# Mutating an antibody Fv against a bacterial Rrf2 family transcriptional regulator

Target sequence: MFSNSSKYALKAVLYLAVNSSESNKILAKNISEPINVPQAYLAKLLQELSRYNIVSSTRGPNGGFYLSGQNKKTTLIEIVNVIDGDNRLNSCLLSLQNCDNEKPCPLHEFAAPFRTDLLKNLENSSIEDLALSVKKGNSFLPL

Starting Fv: VH: QVQLVQSGAEVKKPGASVKVSCKAFGYTFTSRALHWVRQAPGQGLEWVGWILPLAGRENYAQKFQGRVTMTRDTSISTAYMELSRLRSDDTAVYYCARDGPLYPGFDIWGQGTMVTVSS VL: DIQMTQSPSSVSASVGDRVTIACRASESIDDDLNWYQQRPGKAPQLLIYAEDQLQSGVPSRFSGSGSGTDFTLTINSLQPEDFATYYCQQGDSAPYTFGGGTKLEIK

The two are predicted to dock like this:
Amino acid sequence: MFSNSSKYALKAVLYLAVNSSESNKILAKNISEPINVPQAYLAKLLQELSRYNIVSSTRGPNGGFYLSGQNKKTTLIEIVNVIDGDNRLNSCLLSLQNCDNEKPCPLHEFAAPFRTDLLKNLENSSIEDLALSVKKGNSFLPL
Amino acid sequence: QVQLVQSGAEVKKPGASVKVSCKAFGYTFTSRALHWVRQAPGQGLEWVGWILPLAGRENYAQKFQGRVTMTRDTSISTAYMELSRLRSDDTAVYYCARDGPLYPGFDIWGQGTMVTVSS
Amino acid sequence: DIQMTQSPSSVSASVGDRVTIACRASESIDDDLNWYQQRPGKAPQLLIYAEDQLQSGVPSRFSGSGSGTDFTLTINSLQPEDFATYYCQQGDSAPYTFGGGTKLEIK
């Protein structure tokens, strides 16, 4: 469903939403260790997310990554889109190379309601919403 | 074929506004960022800003902040750049360009739109 | 802003020659450097991204090298179609600035 890159990006952004601030910026090393992602790989994901204003960063000895209030309003679908583009979630259940809404495989219509609901939830959920759920103890950040 | 097709040349007077369009073909319009770059006659390339077509989020070079607006219409796979309060030094070819995921390079460019600002 | 300085501003060379074009960033951009070719009257075309990665469809006579602040585009065995202007661009931080360009003229 999600690529490894998108899973790691989502984990990193949620980690920052829970643990970072403008006064408590977090180095890539200190994100990569708790979420168990290789630091060099995570650094590239964070750079791409920073390019498109999903995360914020500051260079230098007191620098690091954090989420601003505006960053936290980013939806989950936007993060997946920046990392993978929009077609990852339309993957065929049979793993056929050309299966999509225009060239459906036999299982395409079977998966359509699930895919529609997932996309709707990703579009309607912000980082802020999920971070609040974690902070209130209604869910857990998987580490 | 993947391509970006821009609107035609424009001639404007100082103080006016111009809106350039960029229509995407052959790929999912919302899957990639679009950047705008301009080139004054005989000059180099200058980055103006980007738009993420899915959410409509944008970012502008500080030089253009307050004068440029980037928008899109996803139903027709089209991005727009509007530049207001035009001056003679805004005379340039304006390009839209597609960025690739996870690598910072503009792999597909529109043909360019000449905007001429003259009194 | 990160300033990108290209040299030379122009160069004349013969078919078959090896040409190098330099690009220097005012601060480190790691490997976030792109090279573009622009033929007269045409939009730029991506040649190299991420410092040394050749774009699909670009001939292998083009190569990029360098890191940090100093970068080089090399064209081996120059061909007539390589007559163009070449631009470097940093992709590290906005504004994503370009070098001033190097015009390559074929004798």

The site on the regulator is largely helical. It combines charged side chains (Lys44, Glu48, Arg51, Glu78, Asp86) with aromatic Tyr52 and nonpolar Ile77, Val82 and Ile83, while a loop supplies Arg59.

Binder residues carry H: for the heavy chain or L: for the light chain, and target residues have no prefix. Numbering is sequential along each chain. All structures and binding effects here are computed, not measured. Each step mutates the parent sequence, the best design so far, and only predicted improvements are carried forward.

## Step 1: H:His35→Val and H:Asp99→Gln

Both original residues hydrogen-bond to Tyr52. H:Asp99 also forms a salt bridge with Arg51, close to the like-charged Glu48. With these mutations, binding is expected to fall sharply, and no reliable complex emerges. Disturbing the polar contacts around Tyr52 is a plausible cause.

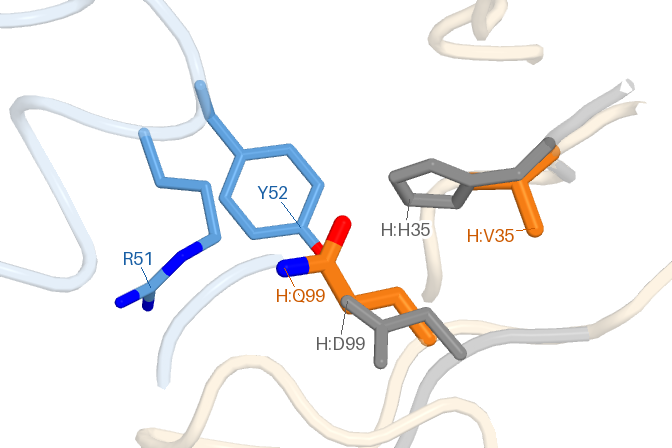
H:Asp99→Gln and H:His35→Val beside Arg51 and Tyr52, with old side chains gray, new ones orange and target residues blue. Dashes in these pictures mark polar contacts in a single prediction; the text follows the consensus of the predictions, so the two can differ.

## Step 2: H:Pro104→Tyr and L:Gly91→Asp

H:Pro104 rests against Arg51, which L:Gly91 only grazes. This variant is predicted to bind far worse, and its placement is uncertain. Two larger side chains may crowd Arg51, despite the aspartate's complementary charge.

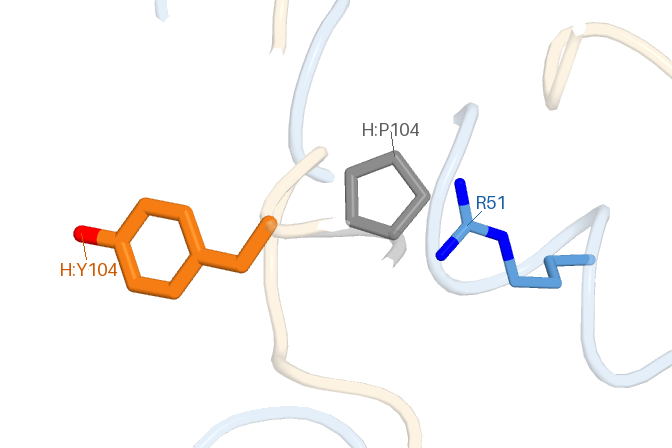
H:Pro104→Tyr beside Arg51.

## Step 3: H:Gly100→Phe, H:Pro101→Leu and L:Glu27→Asp

H:Gly100 brushes Glu48 and L:Glu27 brushes Arg59, while H:Pro101 has no consistent partner. Predicted binding is about equal to the parent's. Only the new leucine reaches the target, lightly touching Val82 and Ile83, so the added nonpolar surface probably goes mostly unused.

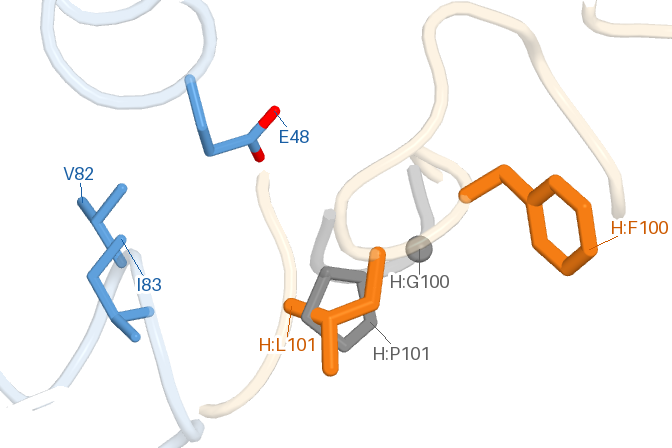
H:Pro101→Leu and H:Gly100→Phe with Glu48, Val82 and Ile83.

## Step 4: H:Leu52→Ile and H:Ala55→Lys

H:Leu52 lies against Tyr52 and Val82, and H:Ala55 against Glu78. The pair greatly weakens the modelled association, leaving no dependable binding geometry. Isoleucine's branching near the backbone may spoil the fit, or lysine may be too long here.

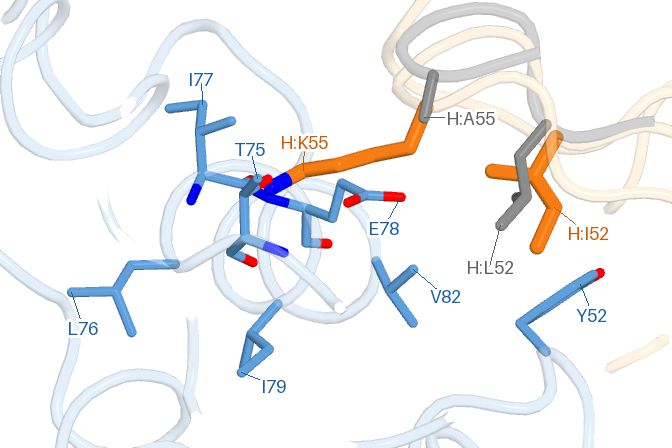
H:Ala55→Lys and H:Leu52→Ile overlaid on the parent's pose, near Tyr52, Glu78 and Val82.

## Step 5: H:Arg57→Ser, L:Gly91→Ser and L:Asp92→Thr

H:Arg57 forms a salt bridge with Glu78, as L:Asp92 does with Arg59, and L:Gly91 grazes Arg51. Binding is expected to stay level. Both bridges disappear, but H:Arg32 pairs with Asp86, and backbone hydrogen bonds link L:Ser91 to Arg51 and H:Ala55 to Glu78. These gains may offset the losses.

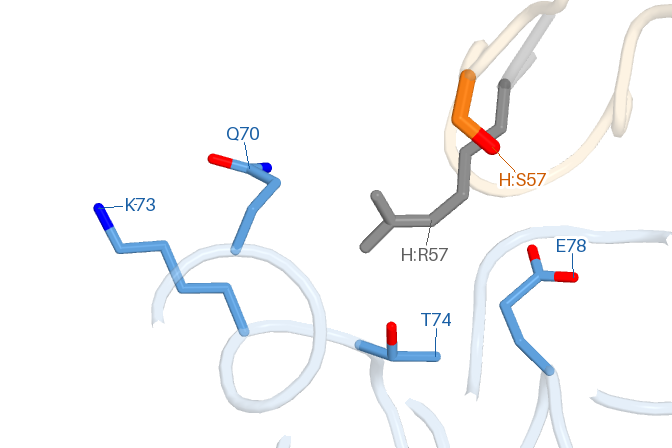
H:Arg57→Ser with Lys73, Thr74 and Glu78.

## Step 6: H:Ala33→Pro and H:Gly100→Val

H:Ala33 sits against Tyr52, and H:Gly100 just reaches Glu48. The variant is predicted to bind better and becomes the parent sequence.

The new residues keep much the same contacts. Elsewhere, L:Asp32 gains a hydrogen bond to Gln47, while H:Leu52 loses Val82 and H:Leu54 loses Asn81. The contacts do not clearly explain the gain. Both mutations restrict the backbone, which might hold the loops in a suitable shape.

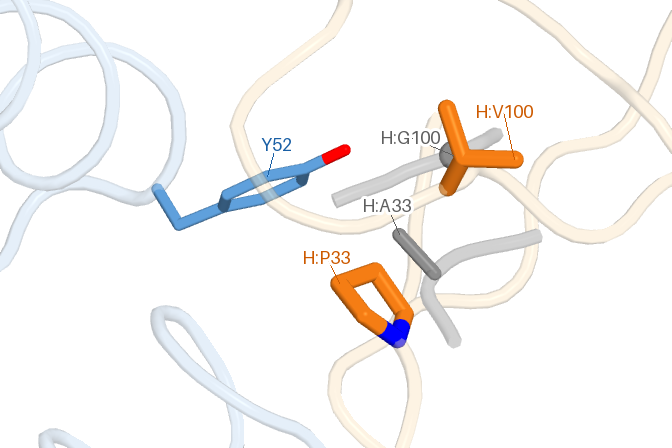
H:Ala33→Pro and H:Gly100→Val with Tyr52.

## Step 7: H:Leu52→Gly and L:Tyr96→Phe

H:Leu52 contacts Tyr52, and L:Tyr96 lies against Arg51. Predicted binding is far poorer than the parent's, with no trustworthy pose. Losing the leucine side chain, the tyrosine hydroxyl or both may loosen the hold on these adjacent target residues.

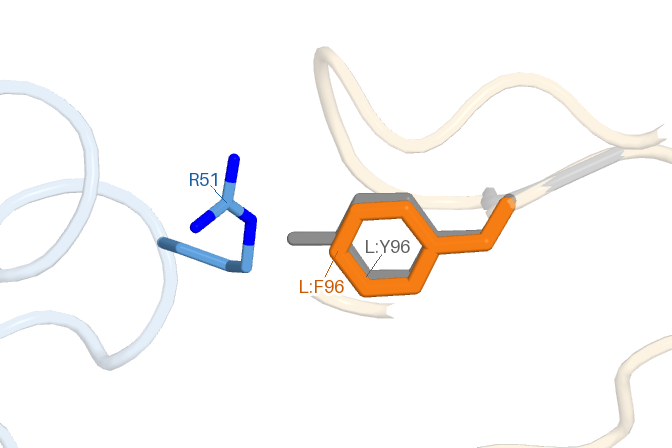
L:Tyr96→Phe overlaid on the parent's pose beside Arg51.

## Step 8: H:Trp50→Glu and H:Asp99→Met

H:Trp50 hydrogen-bonds to the Arg51 backbone and covers Tyr52 and Asn53, while H:Asp99 bonds to Tyr52. The mutations severely weaken the computed association, and the Fv cannot be placed reliably. Tyr52 presumably loses both an aromatic neighbor and a polar partner.

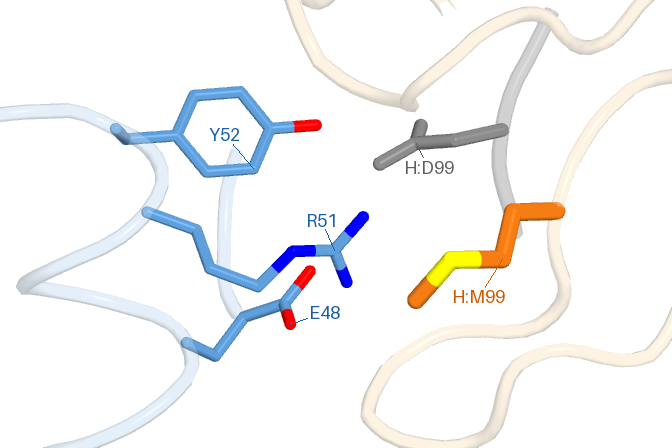
H:Asp99→Met with Glu48, Arg51 and Tyr52.

## Step 9: H:Leu54→Lys and L:Gly91→Val

H:Leu54 touches Ile77, and L:Gly91 now makes a backbone hydrogen bond to Arg51. Binding is expected to remain about the same. Lysine keeps the Ile77 contact and adds a salt bridge to Glu123, while valine preserves the backbone bond. The bridge may only repay the cost of stripping water from its charges.

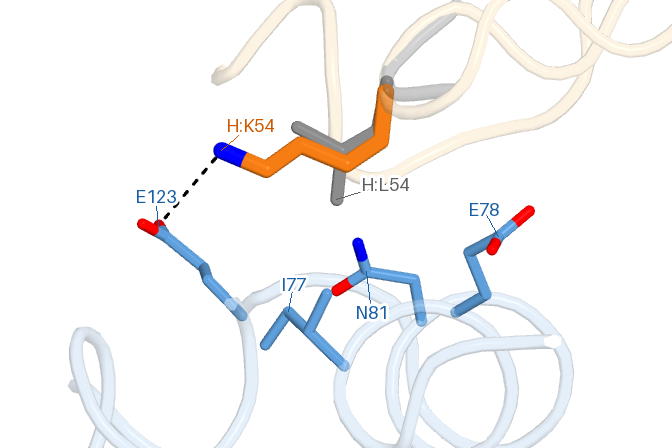
H:Leu54→Lys with Ile77, Glu78, Asn81 and Glu123.

## Step 10: H:Trp50→Tyr and H:Leu54→Lys

H:Trp50 spans Arg51, Tyr52 and Asn53, and H:Leu54 meets Ile77. This variant is predicted to bind far worse and yields no convincing complex. The lysine is tolerated in step 9, so suspicion falls on tyrosine, which may not reproduce tryptophan's breadth and hydrogen-bond geometry.

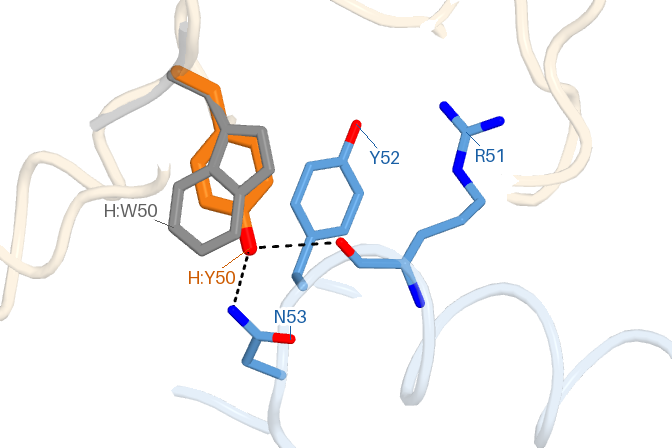
H:Trp50→Tyr with Arg51, Tyr52 and Asn53.

## Step 11: H:Ser31→Gln and H:Asp99→Gln

H:Ser31 lies against Gly85 and Asp86, and H:Asp99 bonds to Tyr52. Computed binding is far below the parent's, and the pose is unresolved. Every variant replacing H:Asp99 fares badly, suggesting that its carboxylate matters, although each also carries another mutation.

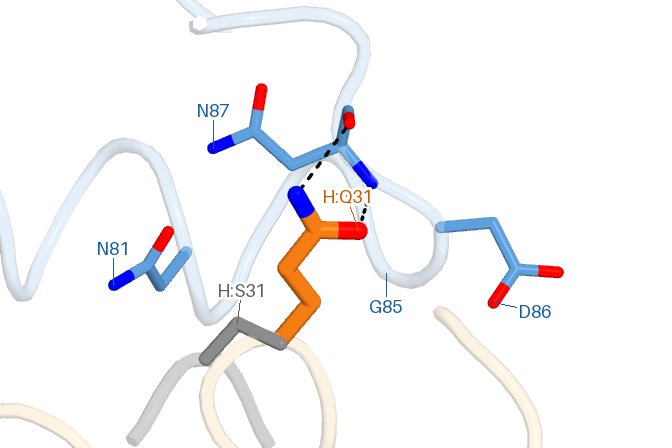
H:Ser31→Gln with Asn81, Gly85 and Asp86.

## Step 12: H:Leu54→Ile, H:Pro104→Ser and L:Asp92→Trp

H:Leu54 touches Ile77, H:Pro104 touches Arg51, and L:Asp92 pairs with Arg59. Together the mutations strengthen the predicted association, and all three enter the parent sequence.

Isoleucine contacts Ile77 and Glu78, and serine stays against Arg51. Tryptophan lies across Gln47 and Arg59, with a backbone hydrogen bond to Gln47. H:Arg32 also gains a salt bridge to Glu48, while H:Thr28 leaves Asp86. Broader packing may outweigh the lost Arg59 bridge, but no single mutation can be credited.

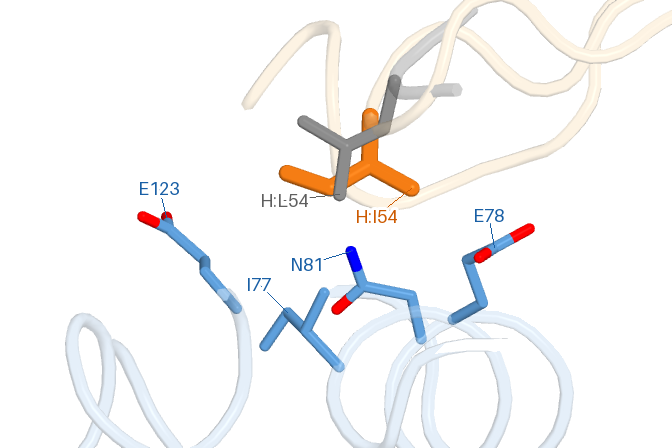
H:Leu54→Ile with Ile77, Glu78 and Asn81.

## Step 13: H:Ala55→Val and L:Gly91→Ala

H:Ala55 rests on Glu78, and L:Gly91 makes its backbone bond to Arg51. Binding is expected to hold steady. Both contacts survive, which suggests room for slightly larger side chains.

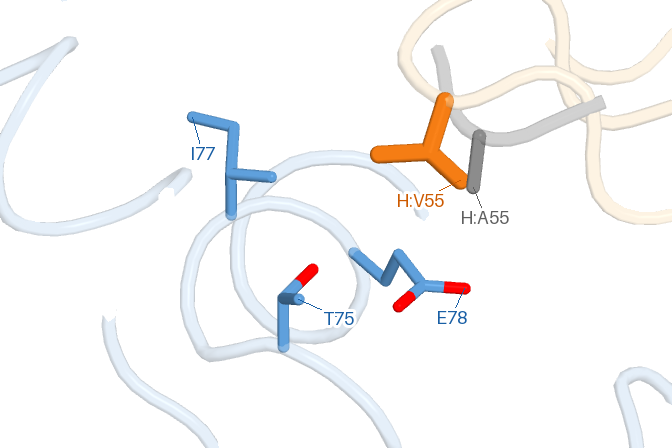
H:Ala55→Val with Thr75, Ile77 and Glu78.

## Step 14: H:Arg57→Ser, H:Asn59→Thr and L:Asp32→Tyr

H:Arg57 engages Glu78 and the Tyr52 backbone, H:Asn59 skims Asn53, and L:Asp32 forms a salt bridge with Arg51. The variant is predicted to bind far worse, without a reliable pose. H:Arg57→Ser is tolerated in step 5, so losing the acid beside Arg51 may be the larger problem, though the backgrounds differ.

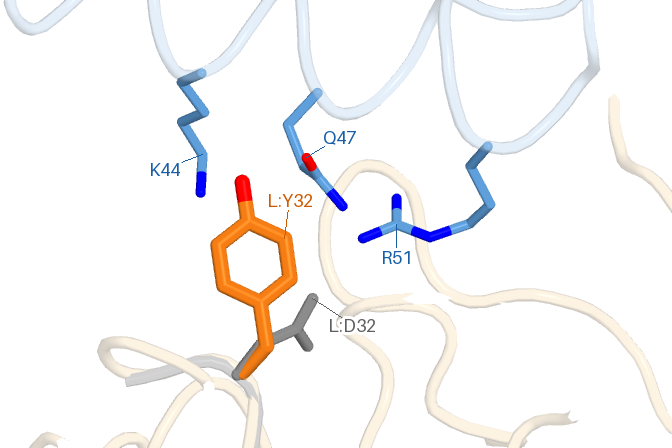
L:Asp32→Tyr overlaid on the parent's pose, with Lys44, Gln47 and Arg51.

## Step 15: H:Ser31→His, H:His35→Trp and H:Arg57→Leu

H:Ser31 touches Gly85 and Asp86, H:His35 bonds to Tyr52, and H:Arg57 links Glu78 and the Tyr52 backbone. Predicted binding is far weaker than the parent's.

The new histidine bonds to the Asp86 backbone and tryptophan still bonds to Tyr52, but leucine hardly reaches the target. H:Arg32 also loses its bonds to Glu48 and Val82. The larger rings may shift the interface, compounding the loss of the arginine.

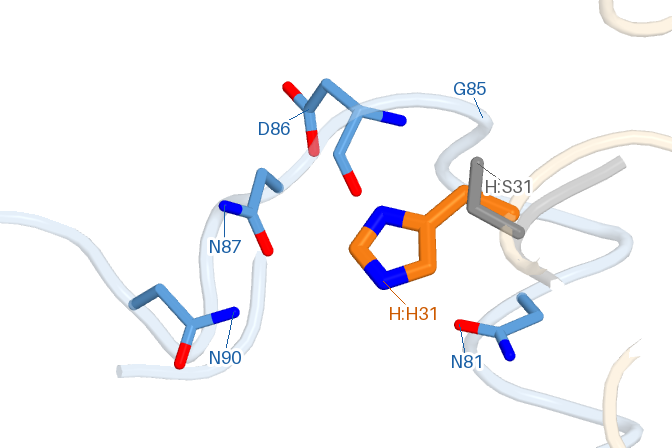
H:Ser31→His with Asn81, Gly85 and Asp86.

## Step 16: H:Ala55→Val and H:Tyr103→Glu

H:Ala55 contacts Glu78, and H:Tyr103 leans on Lys44. The pair strengthens the modelled association and is carried forward.

Valine stays against Glu78, while glutamate forms a salt bridge with Lys44. The valine brings no evident benefit in step 13, so the charge pairing is the likelier cause, although it is not tested alone.

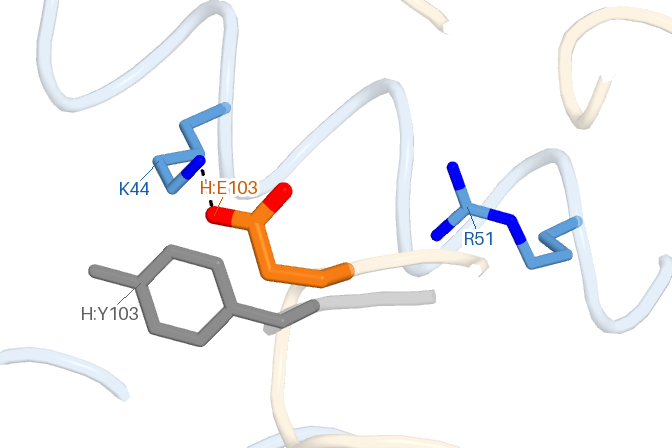
H:Tyr103→Glu with Lys44 and Arg51.

## Step 17: H:Arg32→Tyr and H:Ser104→Trp

H:Arg32 pairs with Glu48 and bonds to the Val82 backbone, while H:Ser104 now only brushes Arg51. Binding is expected to decrease. Tryptophan settles against Arg51, but tyrosine merely grazes Asp86, and the bridge from H:Glu103 to Lys44 disappears. The added packing apparently cannot replace the lost charge pairs.

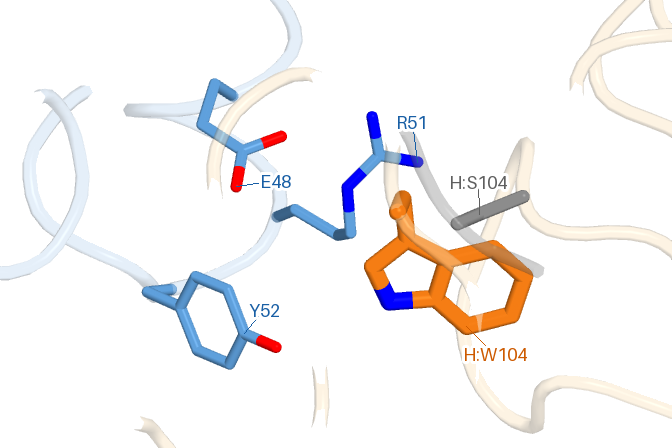
H:Ser104→Trp with Glu48, Arg51 and Tyr52.

## The final design

The best design comes from step 16 and is predicted to bind far better than the start, with a confidently modelled interface. It carries H:Ala33→Pro, H:Leu54→Ile, H:Ala55→Val, H:Gly100→Val, H:Tyr103→Glu, H:Pro104→Ser and L:Asp92→Trp.

Final Fv: VH: QVQLVQSGAEVKKPGASVKVSCKAFGYTFTSRPLHWVRQAPGQGLEWVGWILPIVGRENYAQKFQGRVTMTRDTSISTAYMELSRLRSDDTAVYYCARDVPLESGFDIWGQGTMVTVSS VL: DIQMTQSPSSVSASVGDRVTIACRASESIDDDLNWYQQRPGKAPQLLIYAEDQLQSGVPSRFSGSGSGTDFTLTINSLQPEDFATYYCQQGWSAPYTFGGGTKLEIK

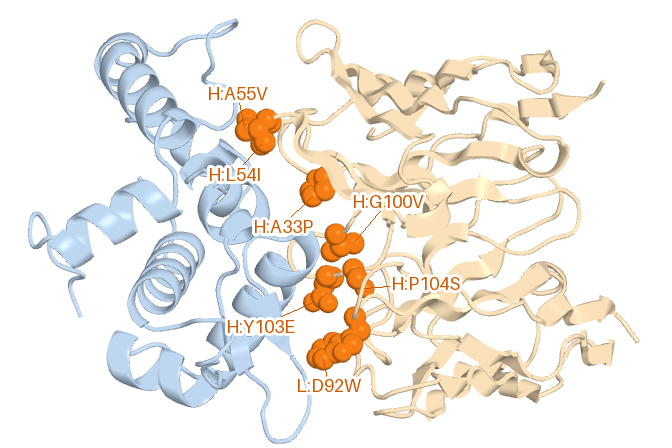
The final complex, with the target pale blue, the binder pale orange and side chains that differ from the start as orange spheres.

## What this target wants from a binder

The predictions favor a close fit around Arg51 and Tyr52. H:Pro33, H:Trp50 and H:Leu52 give Tyr52 nonpolar neighbors, while H:His35 and H:Asp99 supply hydrogen bonds. Arg51 is held by the acid of L:Asp32, by L:Tyr96 and by a backbone bond at L:91, where glycine, alanine, serine and valine all appear acceptable.

Around this center, they favor complementary charges, with H:Arg32 facing Glu48 and H:Glu103 facing Lys44, along with a broad aromatic at L:92 and compact nonpolar residues at H:54 and H:55. The starting salt bridges to Glu78 and Arg59 seem more replaceable.

The predictions argue against replacing H:His35, H:Trp50, H:Leu52 or H:Asp99, even with similar residues, and against large aromatics at H:104. Because every step combines mutations, these preferences for individual positions remain inferences.